The surface that the binder covered on this target, a cyclophilin-like domain-containing protein from Pseudomonadota, centred on a short helical turn carrying an alanine, a proline and a tryptophan. Tyrosines from the neighbouring strands extended this into a largely aromatic patch, bordered by acidic and basic side chains on strands and loops.

Target sequence: MKIRLVAGAQTATATLYDNATARDFAALLPLTLTLTDYDRIERVADLPRKLSTQGAPEGMAPVAGELTHYAPWGNLAIFIEPRSYSRSLLPLGKVDEGLSVLSQPGPYQVRIERAEP

The starting design was a helical minibinder of 77 residues: MSEEKREKLIAYKRRLERSVEFLIKAIKERSIADMILVLDGMEDDFNEMRKIYSDEIVKEMAKIIYKDFMRKLRKLQ

Computed backbone of the complex, before any changes:
Amino acid sequence: MKIRLVAGAQTATATLYDNATARDFAALLPLTLTLTDYDRIERVADLPRKLSTQGAPEGMAPVAGELTHYAPWGNLAIFIEPRSYSRSLLPLGKVDEGLSVLSQPGPYQVRIERAEP
Amino acid sequence: MSEEKREKLIAYKRRLERSVEFLIKAIKERSIADMILVLDGMEDDFNEMRKIYSDEIVKEMAKIIYKDFMRKLRKLQ
Repeated sequence: MKIRLVAGAQTATATLYDNATARDFAALLPLTLTLTDYDRIERVADLPRKLSTQGAPEGMAPVAGELTHYAPWGNLAIFIEPRSYSRSLLPLGKVDEGLSVLSQPGPYQVRIERAEP
Repeated sequence: MSEEKREKLIAYKRRLERSVEFLIKAIKERSIADMILVLDGMEDDFNEMRKIYSDEIVKEMAKIIYKDFMRKLRKLQ
């Protein structure tokens, strides 16, 4: 499933993976979130609820552009750069275009919505 | 210690302090499942730190985080 992340006049696009956690994230859309710098390599926002972990791997090592859910915090975490393996970090999807839009310093508001064909 | 390692240590501190806030929230909500989930994540963070930092640095971080937790816990009564 394709999604758009709209920050002001700029747009990034991403593709959600075919897994239960990502489908549960899609069920929350559309969302308006404020993304903040967690550290230099993550942009994070709390979600209104925790997502399904059914069938999820134990964890992952995210790549640049990865959209993830950190189960202990119930958030959306977007990685600007790769990070080592983290338990309970669950895959949602990957940015296709516009990672530079999402890499801007936080805080900034983003509207996340399905990008229907 | 390199500047990169020092910055990562600061990032771990912020990460663990955030986890303490979620732990306090789970205690308020009386959610054992959420408490376990947060504690497991914190244990993983300390295990990752042990791969990078000396035992003395990791122990000092644990003391800092414990003090933060006890401070916030006391405010719940």

The binder's first helix laid R15, R18, S19 and F22 around the target's W73, with R15 also reaching the target's Y38 and Y70. On its second helix, L37 and V38 covered the target's P72, while D40 and D44 met the target's R87.

All structures here were computed, and every verdict on binding came from a prediction of the interface rather than a measurement. Each step made one or two replacements in the current lead, the best design up to that point, and was judged against it.

## Step 1: R15W

The replacement R15W, in the first helix, was predicted to be deleterious. The arginine had lain against the target's Y38, Y70 and W73, hydrogen bonding to Y70 and, through a backbone contact, to Y38. With tryptophan, the model could not place the binder with confidence, so no new contacts could be trusted. An aromatic patch might seem to suit another ring, but a rigid indole probably could not follow the path of arginine's slender, flexible chain.

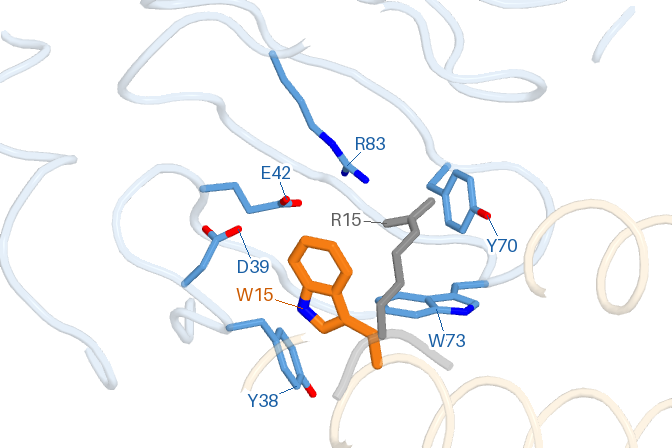
R15W is shown with the old side chain in gray, the new one in orange, and the target's Y38, D39, E42, Y70, W73 and R83 in blue. Dashes in these pictures mark polar contacts in a single prediction; some don't hold up in repeat predictions, and the text doesn't count them.

## Step 2: R14V and R15L

Together, R14V and R15L made the design far less likely to bind, by the model. The binder's R14 had only grazed the target's Y38, whereas its neighbour R15 had been well engaged with the aromatic patch. No reliable pose emerged for the variant. Valine and leucine offered hydrophobic surface but lacked arginine's reach, charge and side-chain hydrogen bonds. The earlier contacts made R15L the likelier cause, although the two effects were not separated.

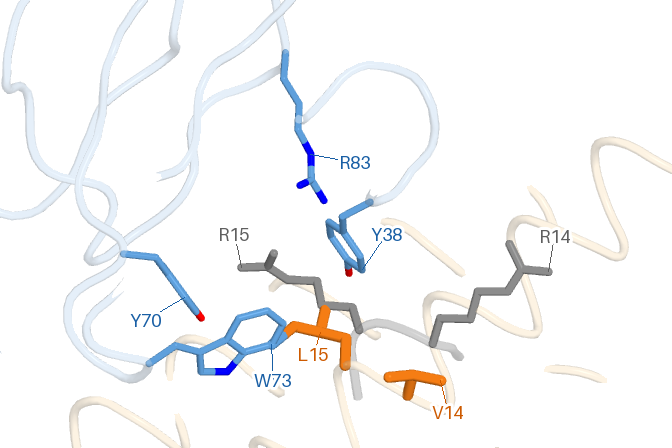
R14V and R15L are shown beside the target's Y38, Y70, W73 and R83.

## Step 3: R15F and F22R

The pairing of R15F with F22R was predicted to be strongly deleterious. It exchanged an arginine and a phenylalanine two turns apart on the first helix, both of which had rested against the target's W73. The variant's position on the target was uncertain. Since the binder's composition and net charge were unchanged, the result suggested that the placement of these groups mattered, without showing which replacement cost more.

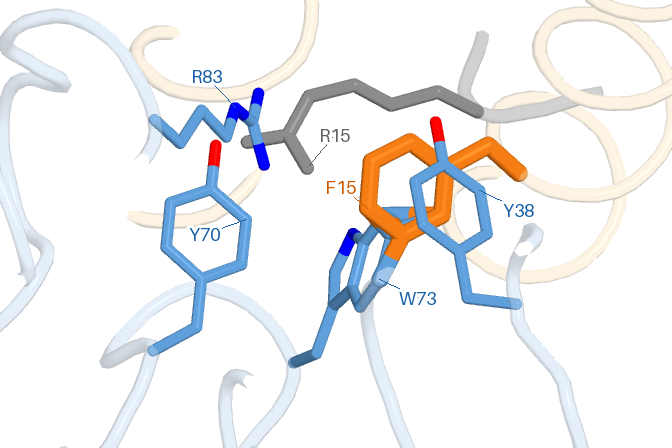
R15F is shown with the target's Y38, Y70, W73 and R83.

## Step 4: L37N

With L37N in the second helix, the model rated the design less likely to bind. Leucine had covered the target's A71 and P72, the nonpolar side of the helical turn. Asparagine was similar in size, but those target side chains offered its amide no hydrogen bonds in exchange for lost water. That mismatch was a plausible cause, though the modelled complex was too uncertain to confirm it.

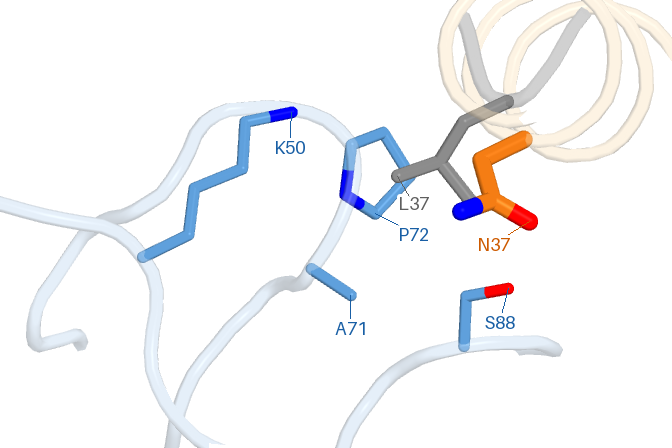
L37N is shown near the target's K50, A71, P72 and S88.

## Step 5: A11S

A11S was predicted to be neutral. The alanine, one turn before R15 on the first helix, had made only glancing contact with the target's Y38 and D39. Serine's hydroxyl formed a hydrogen bond to D39, while the backbone hydrogen bond between the binder's R15 and the target's Y38 disappeared. The gain and loss may have offset each other, or both may have been minor. The replacement was not kept.

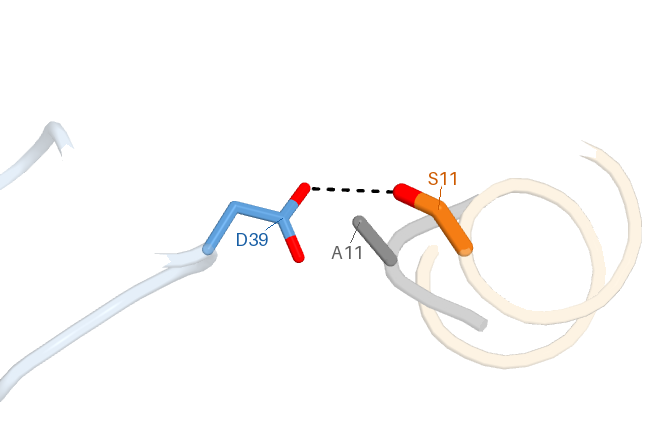
A11S is shown next to the target's D39.

## Step 6: D34E

By the model, D34E left the design about as likely to bind as the current lead. Aspartate at this second-helix position had scarcely reached K50, on a target loop. Glutamate, longer by one methylene, lay against the lysine and formed a salt bridge with it. Exposed ion pairs often repay little more than the cost of shedding water and ordering flexible side chains, which may have been the case here. The current lead retained D34.

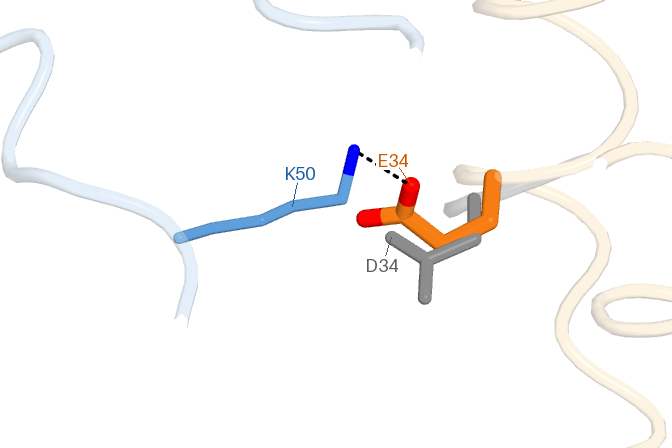
D34E is shown with the target's K50.

## Step 7: R15Q

On its own, R15Q was predicted to be strongly deleterious. Glutamine preserved a flexible, polar side chain, yet the arginine's contacts with the target's Y38, Y70 and W73 gave way to no dependable arrangement. Hydrogen-bonding ability alone therefore seemed insufficient. Taken with R15W, this suggested a need for arginine's length and its flat, positively charged guanidinium, a group well suited to lying against aromatic rings.

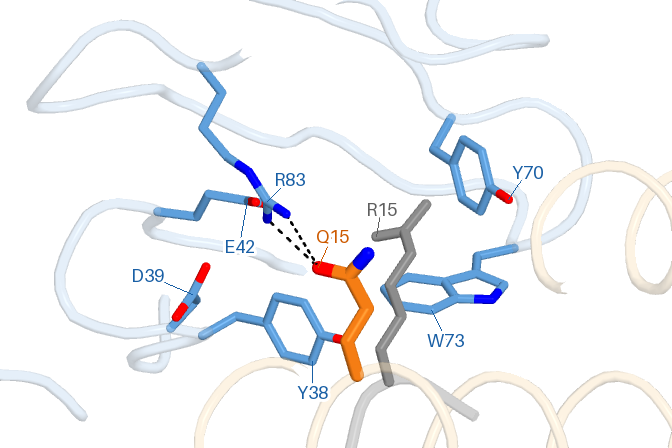
R15Q is shown among the target's Y38, D39, E42, Y70, W73 and R83.

## Step 8: R18S and G41K

Combining R18S in the first helix with G41K in the second made binding far less likely, by the model. The binder's R18 had formed a salt bridge with the target's D46 and leaned on W73, roles that a short, neutral serine could hardly fill. The binder's G41 had just brushed the target's Y70, and a lysine there may have crowded the interface. Without a trustworthy pose, either explanation or both remained possible.

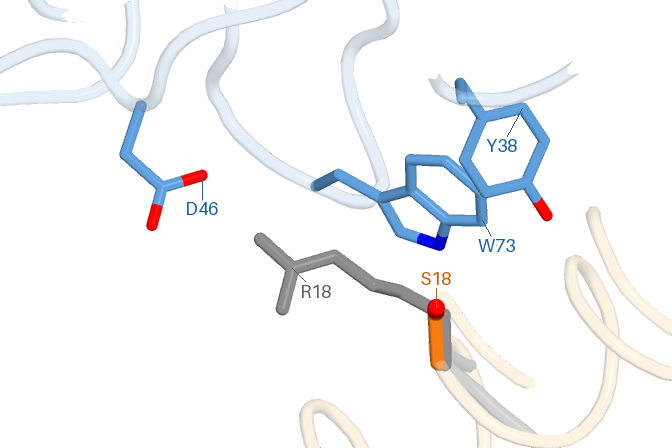
R18S is shown with the target's Y38, D46 and W73, with the variant laid onto the earlier design's pose.

## Step 9: F22N

The prediction for F22N was deleterious. Phenylalanine, toward the far end of the first helix's contact face, had sat against the target's W73. The asparagine variant could not be positioned reliably. A polar amide was probably a poorer neighbour for the indole than a hydrocarbon side chain, although this step could not distinguish a need for an aromatic ring from a need for nonpolar surface.

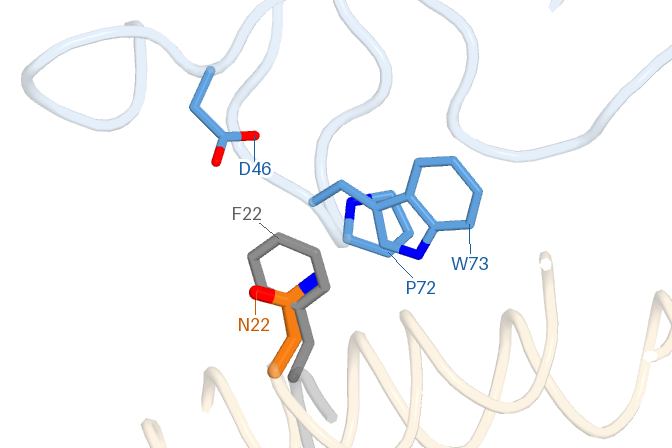
F22N is shown beside the target's D46, P72 and W73.

## Step 10: R15L and F22V

The design carrying R15L and F22V was less likely to bind, by the model. Both replacements put smaller aliphatic side chains at positions that had touched the target's W73, and the resulting interface was poorly defined. Loss of the arginine again offered a likely reason. The penalty was milder than when R15L accompanied R14V, but the differing partners prevented any judgement of valine at position 22 alone.

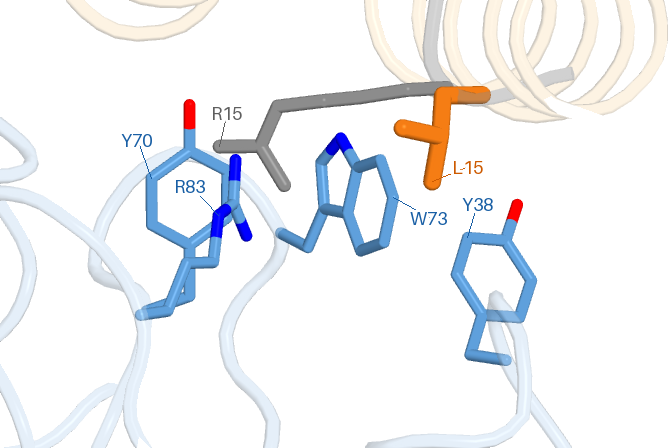
R15L is shown against the target's Y38, Y70, W73 and R83.

## Step 11: L37A

L37A was predicted to be deleterious. Alanine was nonpolar and favourable for a helix, but its methyl group probably could not cover the target's A71 and P72 as leucine had, and the model settled on no convincing complex. Together with L37N, this implied that the position needed both bulk and hydrophobicity. The starting design remained the current lead.

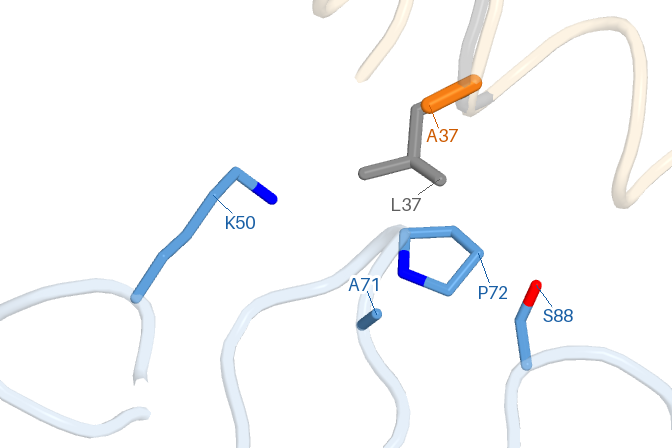
L37A is shown superimposed on the earlier design's pose, near the target's K50, A71, P72 and S88.

## Step 12: F22P and E48A

F22P and E48A together were predicted to be beneficial. Proline maintained the packing against the target's W73 that phenylalanine had provided. In the second helix, E48 had lightly touched the target's S84, and alanine made no persistent contact. Elsewhere, the binder's R15 lost its hydrogen bond to the target's Y70.

These contacts did not explain the gain. Proline usually strains a helix and may have altered its local shape while still presenting nonpolar surface, but neither replacement was tested alone. Both were carried into the current lead.

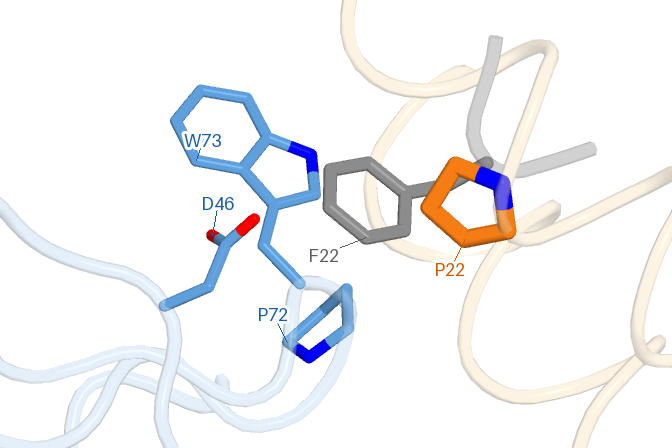
F22P is shown with the target's D46, P72 and W73.

## Step 13: R15L and S19G

Adding R15L and S19G left the design far less likely to bind, by the model. In the current lead, R15 still lay against the target's Y38 and W73, and the binder's S19 hydrogen bonded to W73. The variant gave no credible pose. Glycine removed the serine hydroxyl and may have loosened the first helix, compounding the loss of arginine, though its own share of the penalty was unknown.

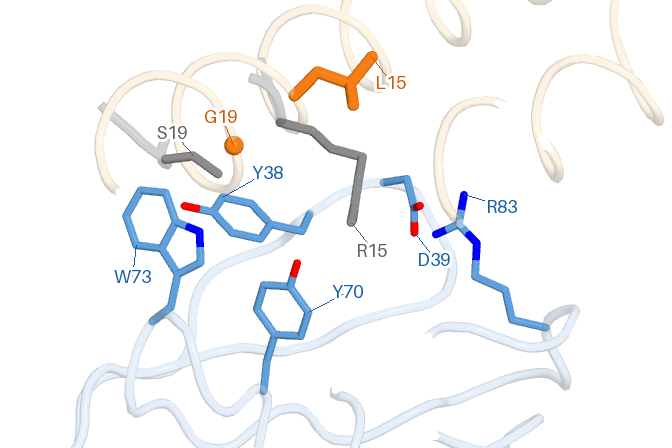
R15L and S19G are shown near the target's Y38, D39, Y70, W73 and R83.

## Step 14: R18F and P22L

The combination of R18F and P22L was predicted to be strongly deleterious. The binder's R18 had paired with the target's D46, rested on W73 and hydrogen bonded to that tryptophan's backbone. Phenylalanine could supply neither polar interaction, while leucine would have undone any shape imposed by proline. The new contacts could not be established. Both variants lacking R18 fared much worse, which pointed to the arginine, but each carried a second replacement.

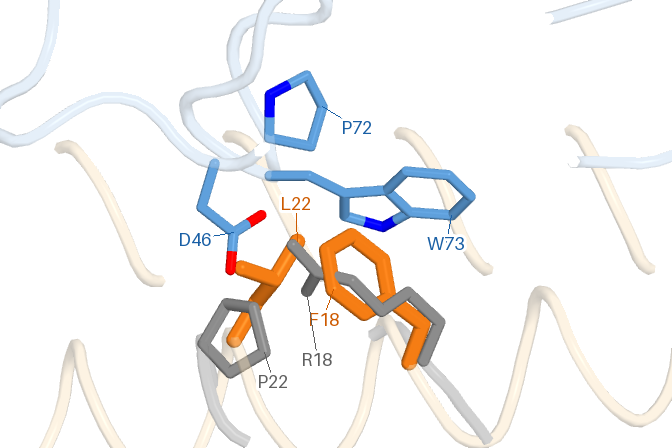
R18F and P22L are shown overlaid on the earlier design's pose, with the target's D46, P72 and W73.

## Step 15: A33P and Y53A

With A33P and Y53A, the design was more likely to bind, by the model. Neither position, 33 in the second helix or 53 in a binder loop, held a lasting target contact before or after. The binder's R15 did regain its hydrogen bond to the target's Y70, so the effect was presumably indirect. Proline near the start of a helix can steady the backbone, but the contacts neither established that mechanism nor singled out one replacement. Both joined the current lead.

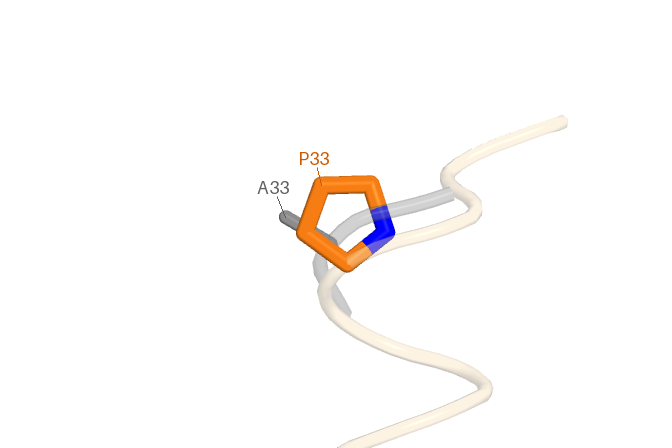
A33P is shown with no target residue close enough to be drawn.

## Step 16: E7R

E7R was predicted to be strongly beneficial. Glutamate, early in the first helix, had made no stable contact, whereas arginine formed a salt bridge with D39 on a target loop. Its neighbours also engaged: the binder's K8 met the target's I41 and paired with E81, and the binder's A11 settled against the target's Y38.

In exchange, the binder lost the hydrogen bond from R15 to the target's Y70, the packing of P22 against the target's W73, and the backbone hydrogen bond between D40 and the target's R87. Reversing the charge beside an acidic loop apparently drew this end of the helix inward and shifted the binder's seating. The replacement was kept.

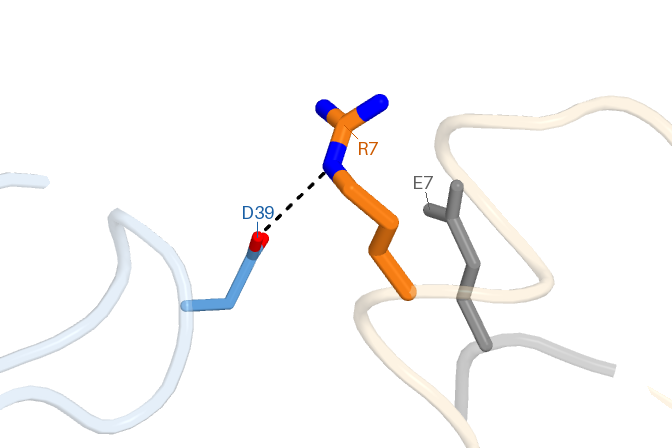
E7R is shown beside the target's D39.

## The resulting design

The best design overall carried E7R, F22P, A33P, E48A and Y53A: MSEEKRRKLIAYKRRLERSVEPLIKAIKERSIPDMILVLDGMEDDFNAMRKIASDEIVKEMAKIIYKDFMRKLRKLQ

By the model, it was far more likely to bind than the starting design, and its interface was predicted with confidence.

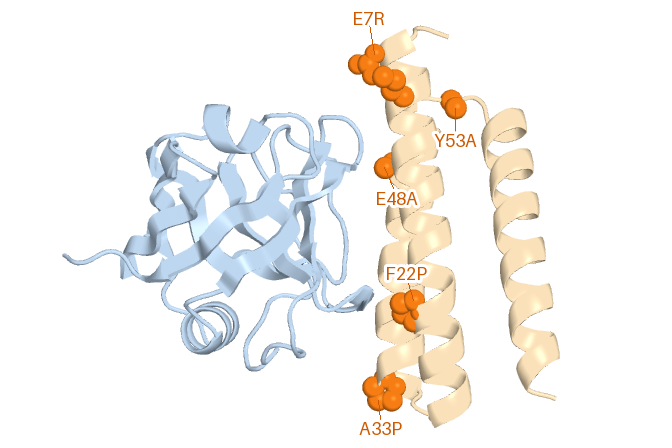
The whole final complex is shown with the target in pale blue, the binder in pale orange, and the side chains that differ from the start as orange spheres.

## What the predictions favoured

The predictions favoured a first helix presenting long, positively charged side chains to the target's aromatic patch and acidic border. The clearest evidence supported the binder's R7, opposite the target's D39, and its R15, which in the final complex lay against the target's Y38, Y70 and W73 and paired with E42. Keeping the binder's R18 for the target's D46, and its S19 for the target's W73, was supported only by paired replacements.

Against the target's helical turn, they favoured nonpolar surface: a bulky aliphatic leucine at binder position 37, and phenylalanine or proline at 22, with proline finally resting on the target's P72. The binder's acidic D40, E43, D44 and D45 complemented the target loop bearing R83 and R87, although those positions were never varied.

The predictions argued against aromatic, aliphatic or amide substitutes for R15, a small or polar residue at 37, and asparagine at 22. An added polar contact at binder position 11 or 34 was neutral, whereas the largest predicted gain came when a complementary charge was accompanied by new packing along the neighbouring helix surface.